Client: Which surface does this nanobody cover on its target, a YfbU family protein from Burkholderiaceae?

Target: MKMTNAEKLITVMLCEVMEQLDINRDIDPEFVKEAVFNDHLWALEWQYQGIFGDSMSPTPPKVSFVTDVLDMWYFVEHGCANLSDRDKERVEAEVPFGIAKFEGFDGNNETEYMSIARFLVEKLNRFTNFKGRAFNSHMPCVDRYQKMLQVFAPIRDRLDGTRPLSADEIIQILKREVA

Starting nanobody: EVQLLESGGGEVQPGGSLRLSCAASGFPLSSYALSWYRQAPGKQREWVSTILQDGGIDYAESVKGRFTISRDNAKNTLYLQMSSLRAEDTAVYYCAAVEGKTMLEVWQRGGNADYWGQGTLVTVKP

Structure prediction before any mutation:
Amino acid sequence: MKMTNAEKLITVMLCEVMEQLDINRDIDPEFVKEAVFNDHLWALEWQYQGIFGDSMSPTPPKVSFVTDVLDMWYFVEHGCANLSDRDKERVEAEVPFGIAKFEGFDGNNETEYMSIARFLVEKLNRFTNFKGRAFNSHMPCVDRYQKMLQVFAPIRDRLDGTRPLSADEIIQILKREVA
Amino acid sequence: EVQLLESGGGEVQPGGSLRLSCAASGFPLSSYALSWYRQAPGKQREWVSTILQDGGIDYAESVKGRFTISRDNAKNTLYLQMSSLRAEDTAVYYCAAVEGKTMLEVWQRGGNADYWGQGTLVTVKP
Repeated sequence: MKMTNAEKLITVMLCEVMEQLDINRDIDPEFVKEAVFNDHLWALEWQYQGIFGDSMSPTPPKVSFVTDVLDMWYFVEHGCANLSDRDKERVEAEVPFGIAKFEGFDGNNETEYMSIARFLVEKLNRFTNFKGRAFNSHMPCVDRYQKMLQVFAPIRDRLDGTRPLSADEIIQILKREVA
Repeated sequence: EVQLLESGGGEVQPGGSLRLSCAASGFPLSSYALSWYRQAPGKQREWVSTILQDGGIDYAESVKGRFTISRDNAKNTLYLQMSSLRAEDTAVYYCAAVEGKTMLEVWQRGGNADYWGQGTLVTVKP
């Protein structure tokens, strides 16, 4: 979705009228304003599919990347939570700095990625297992996550929904970062 | 002939539980990302949950912790176990099958599915 500056102004004014009149049946004026202010217009299409369904715009590349990163981290964290104590120790031993949890993006150098991740989780209510996190890793992560996704893709193709990731698969994904 | 058929809807008291089923015929559910949607009277259809072919799962915030999505590929059936039901859960519930392998691919479809069920009504009494 693209909006002119005039359309943005009109939209914000209508949202403020809706808030003053306590109108929030199907459309949340606060969510709409936050999407406009943060330039996350793609989120309006995802949230209000009944309005945009057949006319949805291509997903911005950075939004696609962040979505795939969170999708991968779901599998990694879920896999870790289901490991035996012995396998948890193996993961910790093989990946000594291996935080098998999503740490976010660098708030200084990856700000746009961090903003997308926070908006997906906290405002669009997707990947809600990541709610309440800082989303700021305080170090660059984009290149690391890209390499992890490359390792994850063929592993994911072999999953059939009957099991979580194994310890060896988790180590393989995380270690592409360490080398 | 391809069909998705929901069942298990009905009336329930607040705090109660229901289990919805969606049986597929004419195609294997194992090849699809599967979703539940719901539509309350006078509202847009809203996404409830998705389960991917590889076991990836996500839930709408409004149902997380109360609803559990699962699939049984041997029975070619999708399930939604609903607990702690509230009046705002009253809706027609639809199952949907989408050709997509990731959450991104499912959400990019904008609620367009390759196959839809006809819906089953869930009513939570006030």

Consultant: It covers helices bearing Trp46, Asp71, Phe75 and Arg156, and a loop around Phe127. All structures and outcomes here are computed predictions, with no binding measured. Numbering is sequential along each chain, not by an antibody scheme.

Client: Would you estimate that p.Gln53Pro, in the binder's CDR2, strengthens, weakens or preserves binding?

Consultant: Strengthens, by this estimate, so it becomes the incumbent, the design that edits build on. Both residues only graze target Asp160 and Gly161. However, binder Lys101 gains a backbone hydrogen bond to target Arg156 and a salt bridge to Asp157, while binder Gln108 shifts its packing from target Thr59 to Trp46. Proline may stiffen the loop in a useful shape.

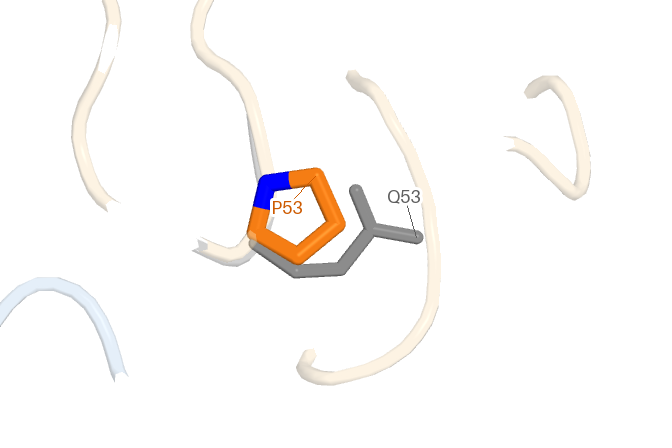
Close-up of p.Gln53Pro, old side chain gray and new orange, with no target residue (otherwise blue) near enough to draw. Dashes in these pictures mark polar contacts in a single prediction; only those that persist from model to model count as bonds in the text.

Client: After p.Leu104Lys, in CDR3, how well does it bind?

Consultant: Probably far less well. Leucine rests against target Trp46, Ser64 and Thr67, whereas lysine yields no reliable binding arrangement. Burying a charge there is presumably costly.

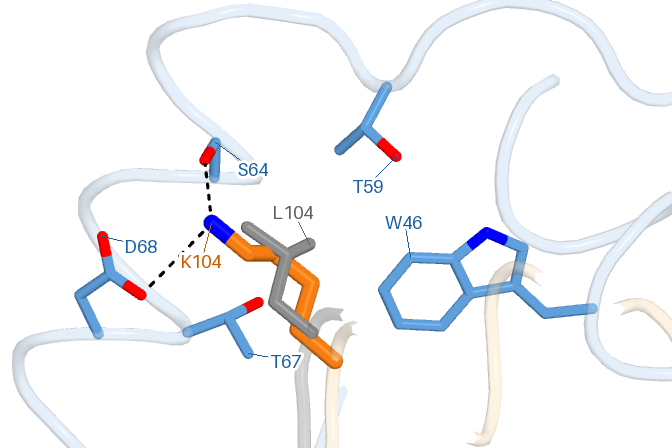
The p.Leu104Lys site with target Trp46, Ser64 and Thr67.

Client: Would the CDR3 variant p.Thr102Ile be a stronger or weaker candidate?

Consultant: Much weaker, the prediction suggests. Threonine lies against target Arg156, and the variant cannot be placed with confidence. Threonine's smaller size or its hydroxyl may matter.

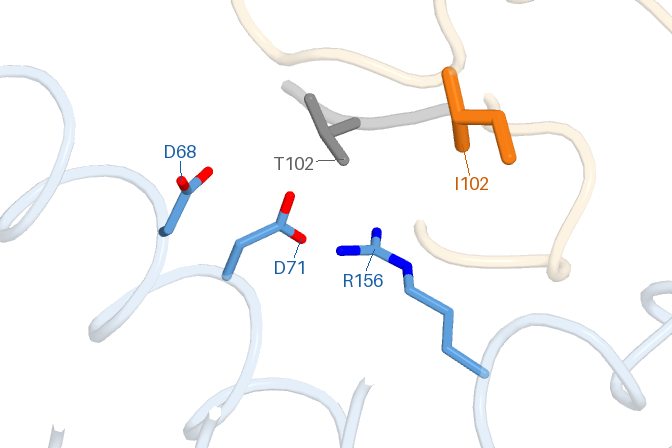
The p.Thr102Ile variant laid onto the earlier pose, with target Asp68, Asp71 and Arg156.

Client: What is your estimate for p.Met103Phe, next door?

Consultant: It strengthens predicted binding and joins the incumbent. Phenylalanine keeps methionine's backbone hydrogen bond to target Asp71 and its packing against Asp71 and Phe127. Binder Ile57 gains a backbone hydrogen bond to target Tyr74, though binder Trp107 leaves target Thr67. A rigid ring may fit beside the target's aromatic Phe127 better than a flexible chain.

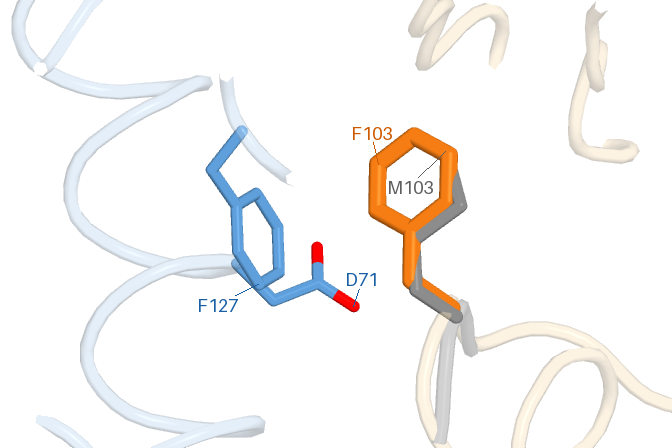
The p.Met103Phe site with target Asp71 and Phe127.

Client: How well does it bind after p.Leu104Gly?

Consultant: Far less well, by prediction. Glycine adds a backbone hydrogen bond to target Asp71 but gives up leucine's packing on Trp46, Ser64 and Thr67. Binder Asp54 also loses target Arg156 and Leu159. Together with the lysine result, this suggests the position needs hydrophobic bulk.

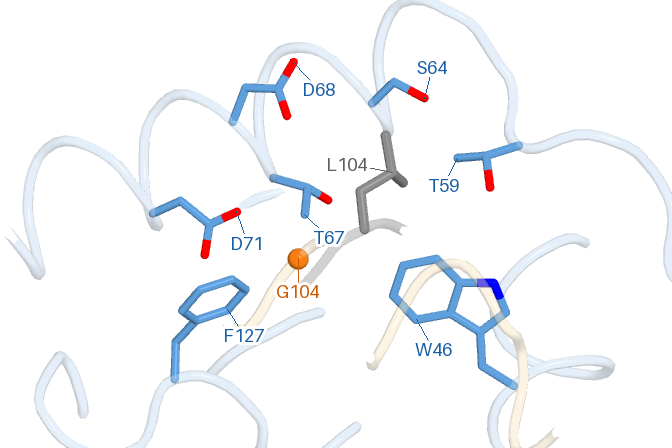
The p.Leu104Gly site with target Trp46, Ser64, Thr67 and Asp71.

Client: Is p.Gly56Leu, in CDR2, a stronger or weaker candidate?

Consultant: Much weaker, as modelled. Glycine only brushes target Tyr74 and Phe75, and leucine packs against both. But binder Phe103 and Lys64 lose hydrogen bonds to target Asp71 and Thr128, respectively, so the added bulk may displace the binder.

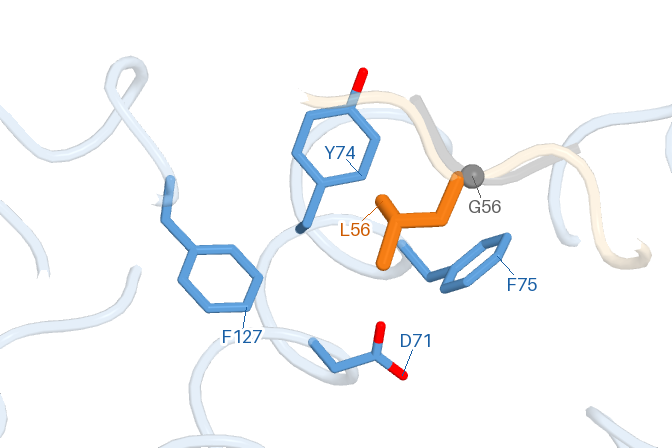
The p.Gly56Leu site with target Tyr74 and Phe75.

Client: Does p.Gly56Lys strengthen, weaken or preserve binding?

Consultant: Weakens it greatly, by this estimate. No dependable complex emerges. As with leucine, there may be too little room beside the target's aromatic rings.

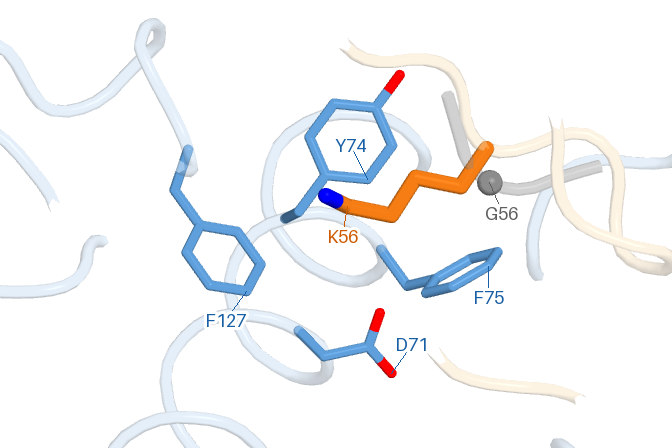
The p.Gly56Lys site with target Asp71, Tyr74 and Phe75.

Client: How does binding fare after p.Lys101Trp, in CDR3?

Consultant: It is expected to fall sharply. Lysine bonds to target Arg156 through its backbone and pairs with Asp157. Tryptophan is bulky and uncharged, and either could be responsible, but its placement is too uncertain to tell.

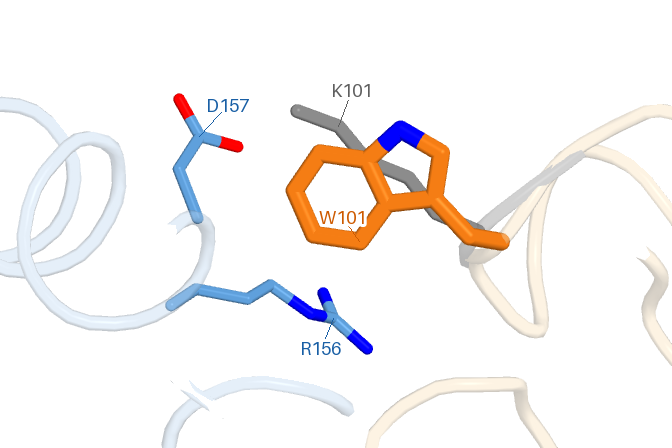
The p.Lys101Trp variant laid onto the earlier pose, with target Arg156 and Asp157.

Client: Would p.Gly55Ile, in CDR2, be stronger or weaker?

Consultant: Weaker, it seems from the model. Glycine skims target Tyr74 and Gly161. Isoleucine makes a backbone hydrogen bond to target Tyr74 and contacts Tyr74, Phe75, His78 and Thr162. Yet binder Asp54 stops packing against target Arg156 and Leu159, which may outweigh those gains.

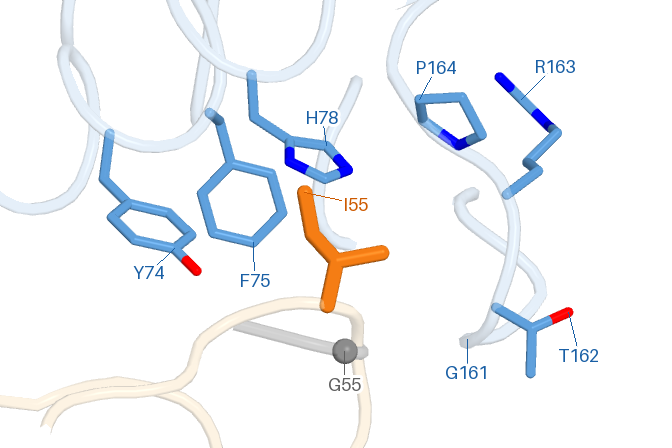
The p.Gly55Ile site with target Tyr74, Phe75, His78 and Thr162.

Client: And your best estimate for p.Gly55Asn?

Consultant: Predicted binding is roughly preserved, and the incumbent keeps glycine. Asparagine meets target Gly161 and hydrogen-bonds to its backbone, and binder Arg45 gains a backbone bond to target Gln49. Binder Asp54 loses its packing against target Arg156, perhaps cancelling the benefit.

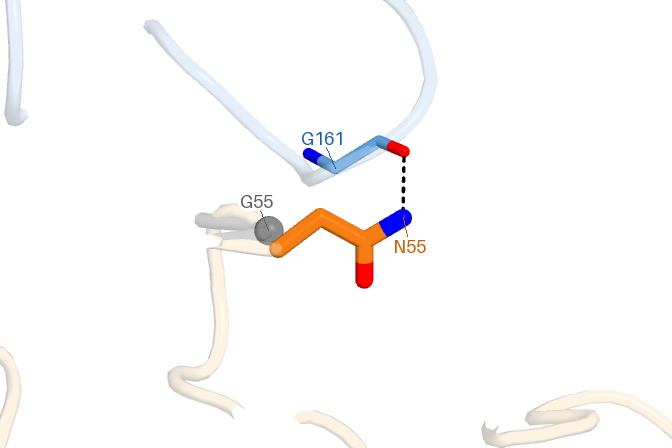
The p.Gly55Asn site with target Gly161.

Client: After the neighboring substitution p.Asp54Trp, how well does it bind?

Consultant: Far less well, as computed. Aspartate nestles against target Phe75, Arg156 and Leu159, forming a salt bridge with the arginine. Tryptophan instead lies against target Tyr74, Phe75 and His78. Aromatic contact apparently cannot replace the charge pair.

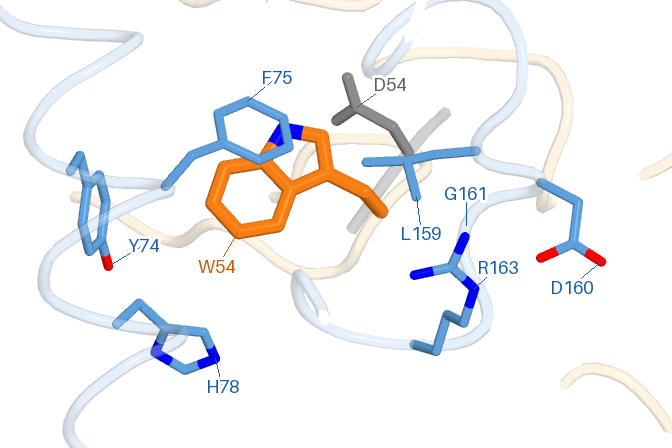
The p.Asp54Trp site with target Tyr74, Phe75 and His78.

Client: Would p.Gly55Pro make a stronger or weaker candidate?

Consultant: Much weaker, by prediction. Proline presses on target Gly161, which glycine hardly reaches. The contacts do not explain the drop, though proline may forbid a backbone shape this loop needs.

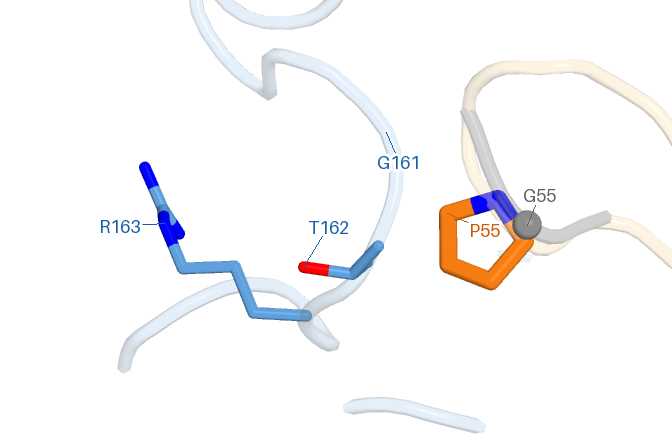
The p.Gly55Pro site with target Gly161, Thr162 and Arg163.

Client: What do you estimate p.Phe103Leu does to binding?

Consultant: Weakens it greatly, by this estimate. Leucine still touches target Asp71 and Phe127, but the backbone bond to Asp71 disappears, as does binder Ile57's bond to target Tyr74. Hydrophobicity alone seems insufficient without the matching shape.

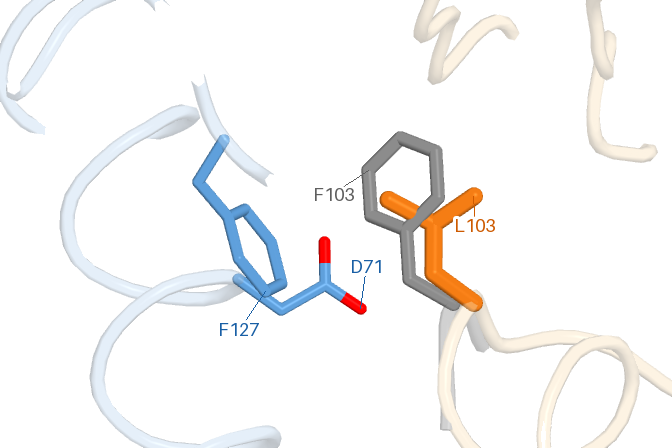
The p.Phe103Leu site with target Asp71 and Phe127.

Client: And how well does it bind after p.Phe103Tyr?

Consultant: Probably far less well. Tyrosine retains phenylalanine's modelled contacts, so those offer no explanation. Elsewhere, binder Ile57 loses target Tyr74 and binder Gln108 loses target Trp46, hinting that the extra hydroxyl disturbs the fit.

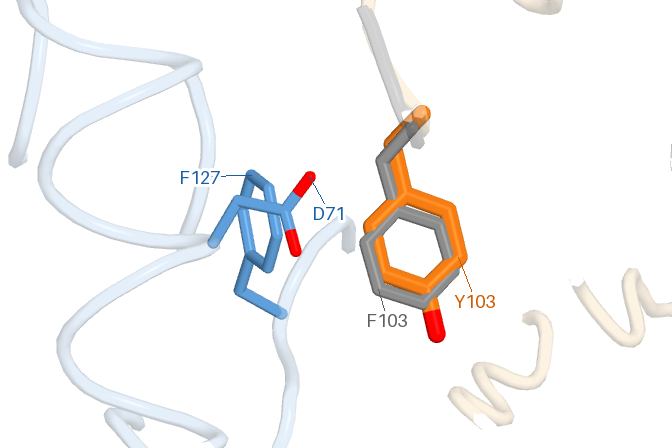
The p.Phe103Tyr site with target Asp71 and Phe127.

Client: Is p.Trp107Tyr, in CDR3, a stronger or weaker candidate?

Consultant: Stronger, the model suggests, and it becomes the incumbent. Both rings sit against target Trp46, Arg126 and Phe127. Binder Asp58 and Asn112 gain packing on target Phe127 and Gln49, respectively, while binder Lys64 loses a hydrogen bond to target Thr128. The smaller ring may let its surroundings settle closer.

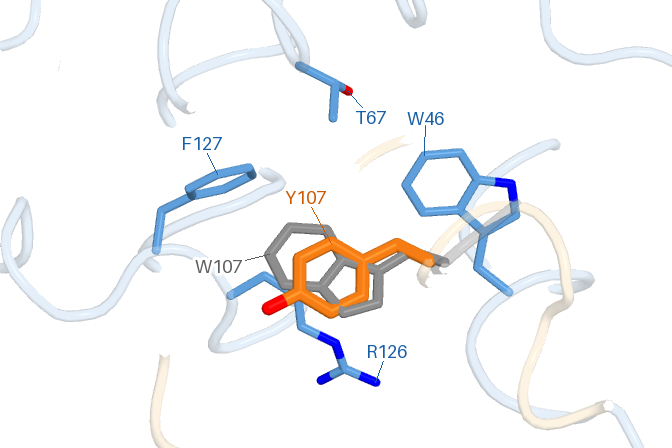
The p.Trp107Tyr site with target Trp46, Arg126 and Phe127.

Client: Would p.Gly56Ser strengthen, weaken or preserve binding?

Consultant: Weaken it greatly, by this estimate. Serine leans on target Tyr74, but binder Asp54 loses packing against target Arg156 and Leu159, and binder Phe103 loses its bond to target Asp71. Even a small side chain seems too much, whether through crowding or lost backbone freedom.

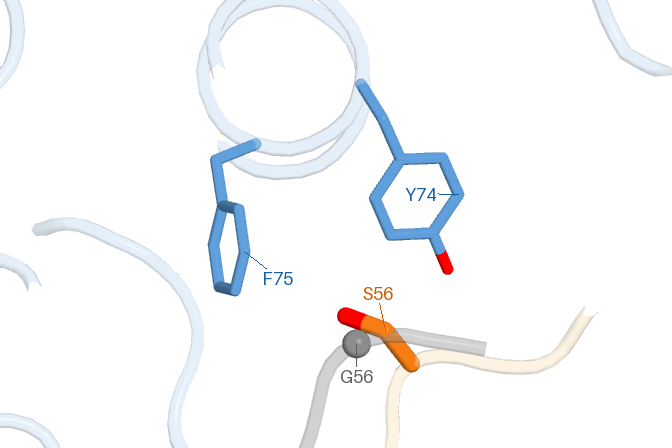
The p.Gly56Ser site with target Tyr74 and Phe75.

Client: Which design is best overall?

Consultant: The one carrying p.Gln53Pro + p.Met103Phe + p.Trp107Tyr. It is predicted to bind far better than the start, with a confidently modelled interface.

Final nanobody: EVQLLESGGGEVQPGGSLRLSCAASGFPLSSYALSWYRQAPGKQREWVSTILPDGGIDYAESVKGRFTISRDNAKNTLYLQMSSLRAEDTAVYYCAAVEGKTFLEVYQRGGNADYWGQGTLVTVKP

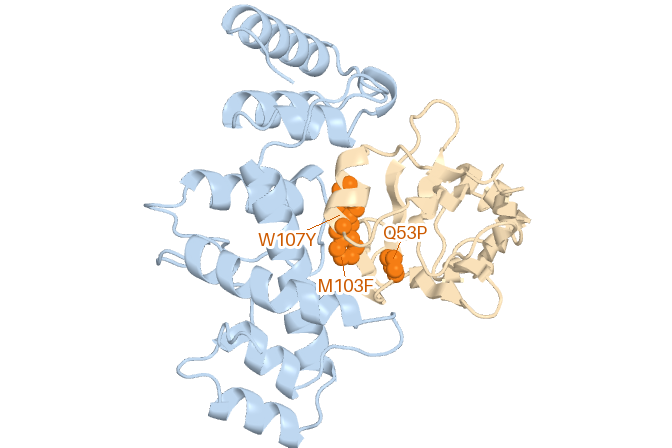
The final complex, target pale blue and binder pale orange, with side chains that differ from the start as orange spheres.

Client: So what does this target want from a binder?

Consultant: In CDR3, the predictions favor closely fitted hydrophobic and aromatic side chains: Phe103 against target Asp71 and Phe127, Leu104 against target Trp46, and Tyr107 spanning target Trp46, Arg126 and Phe127. They also favor keeping binder Lys101 and Thr102, both polar, beside target Arg156.

In CDR2, they favor a rigid Pro53, an acidic Asp54 paired with target Arg156, glycine or asparagine at 55, and glycine at 56. They disfavor charging or removing the side chain at binder position 104, leucine or tyrosine at 103, proline at 55, and extra CDR2 bulk that makes new contacts at the expense of existing ones.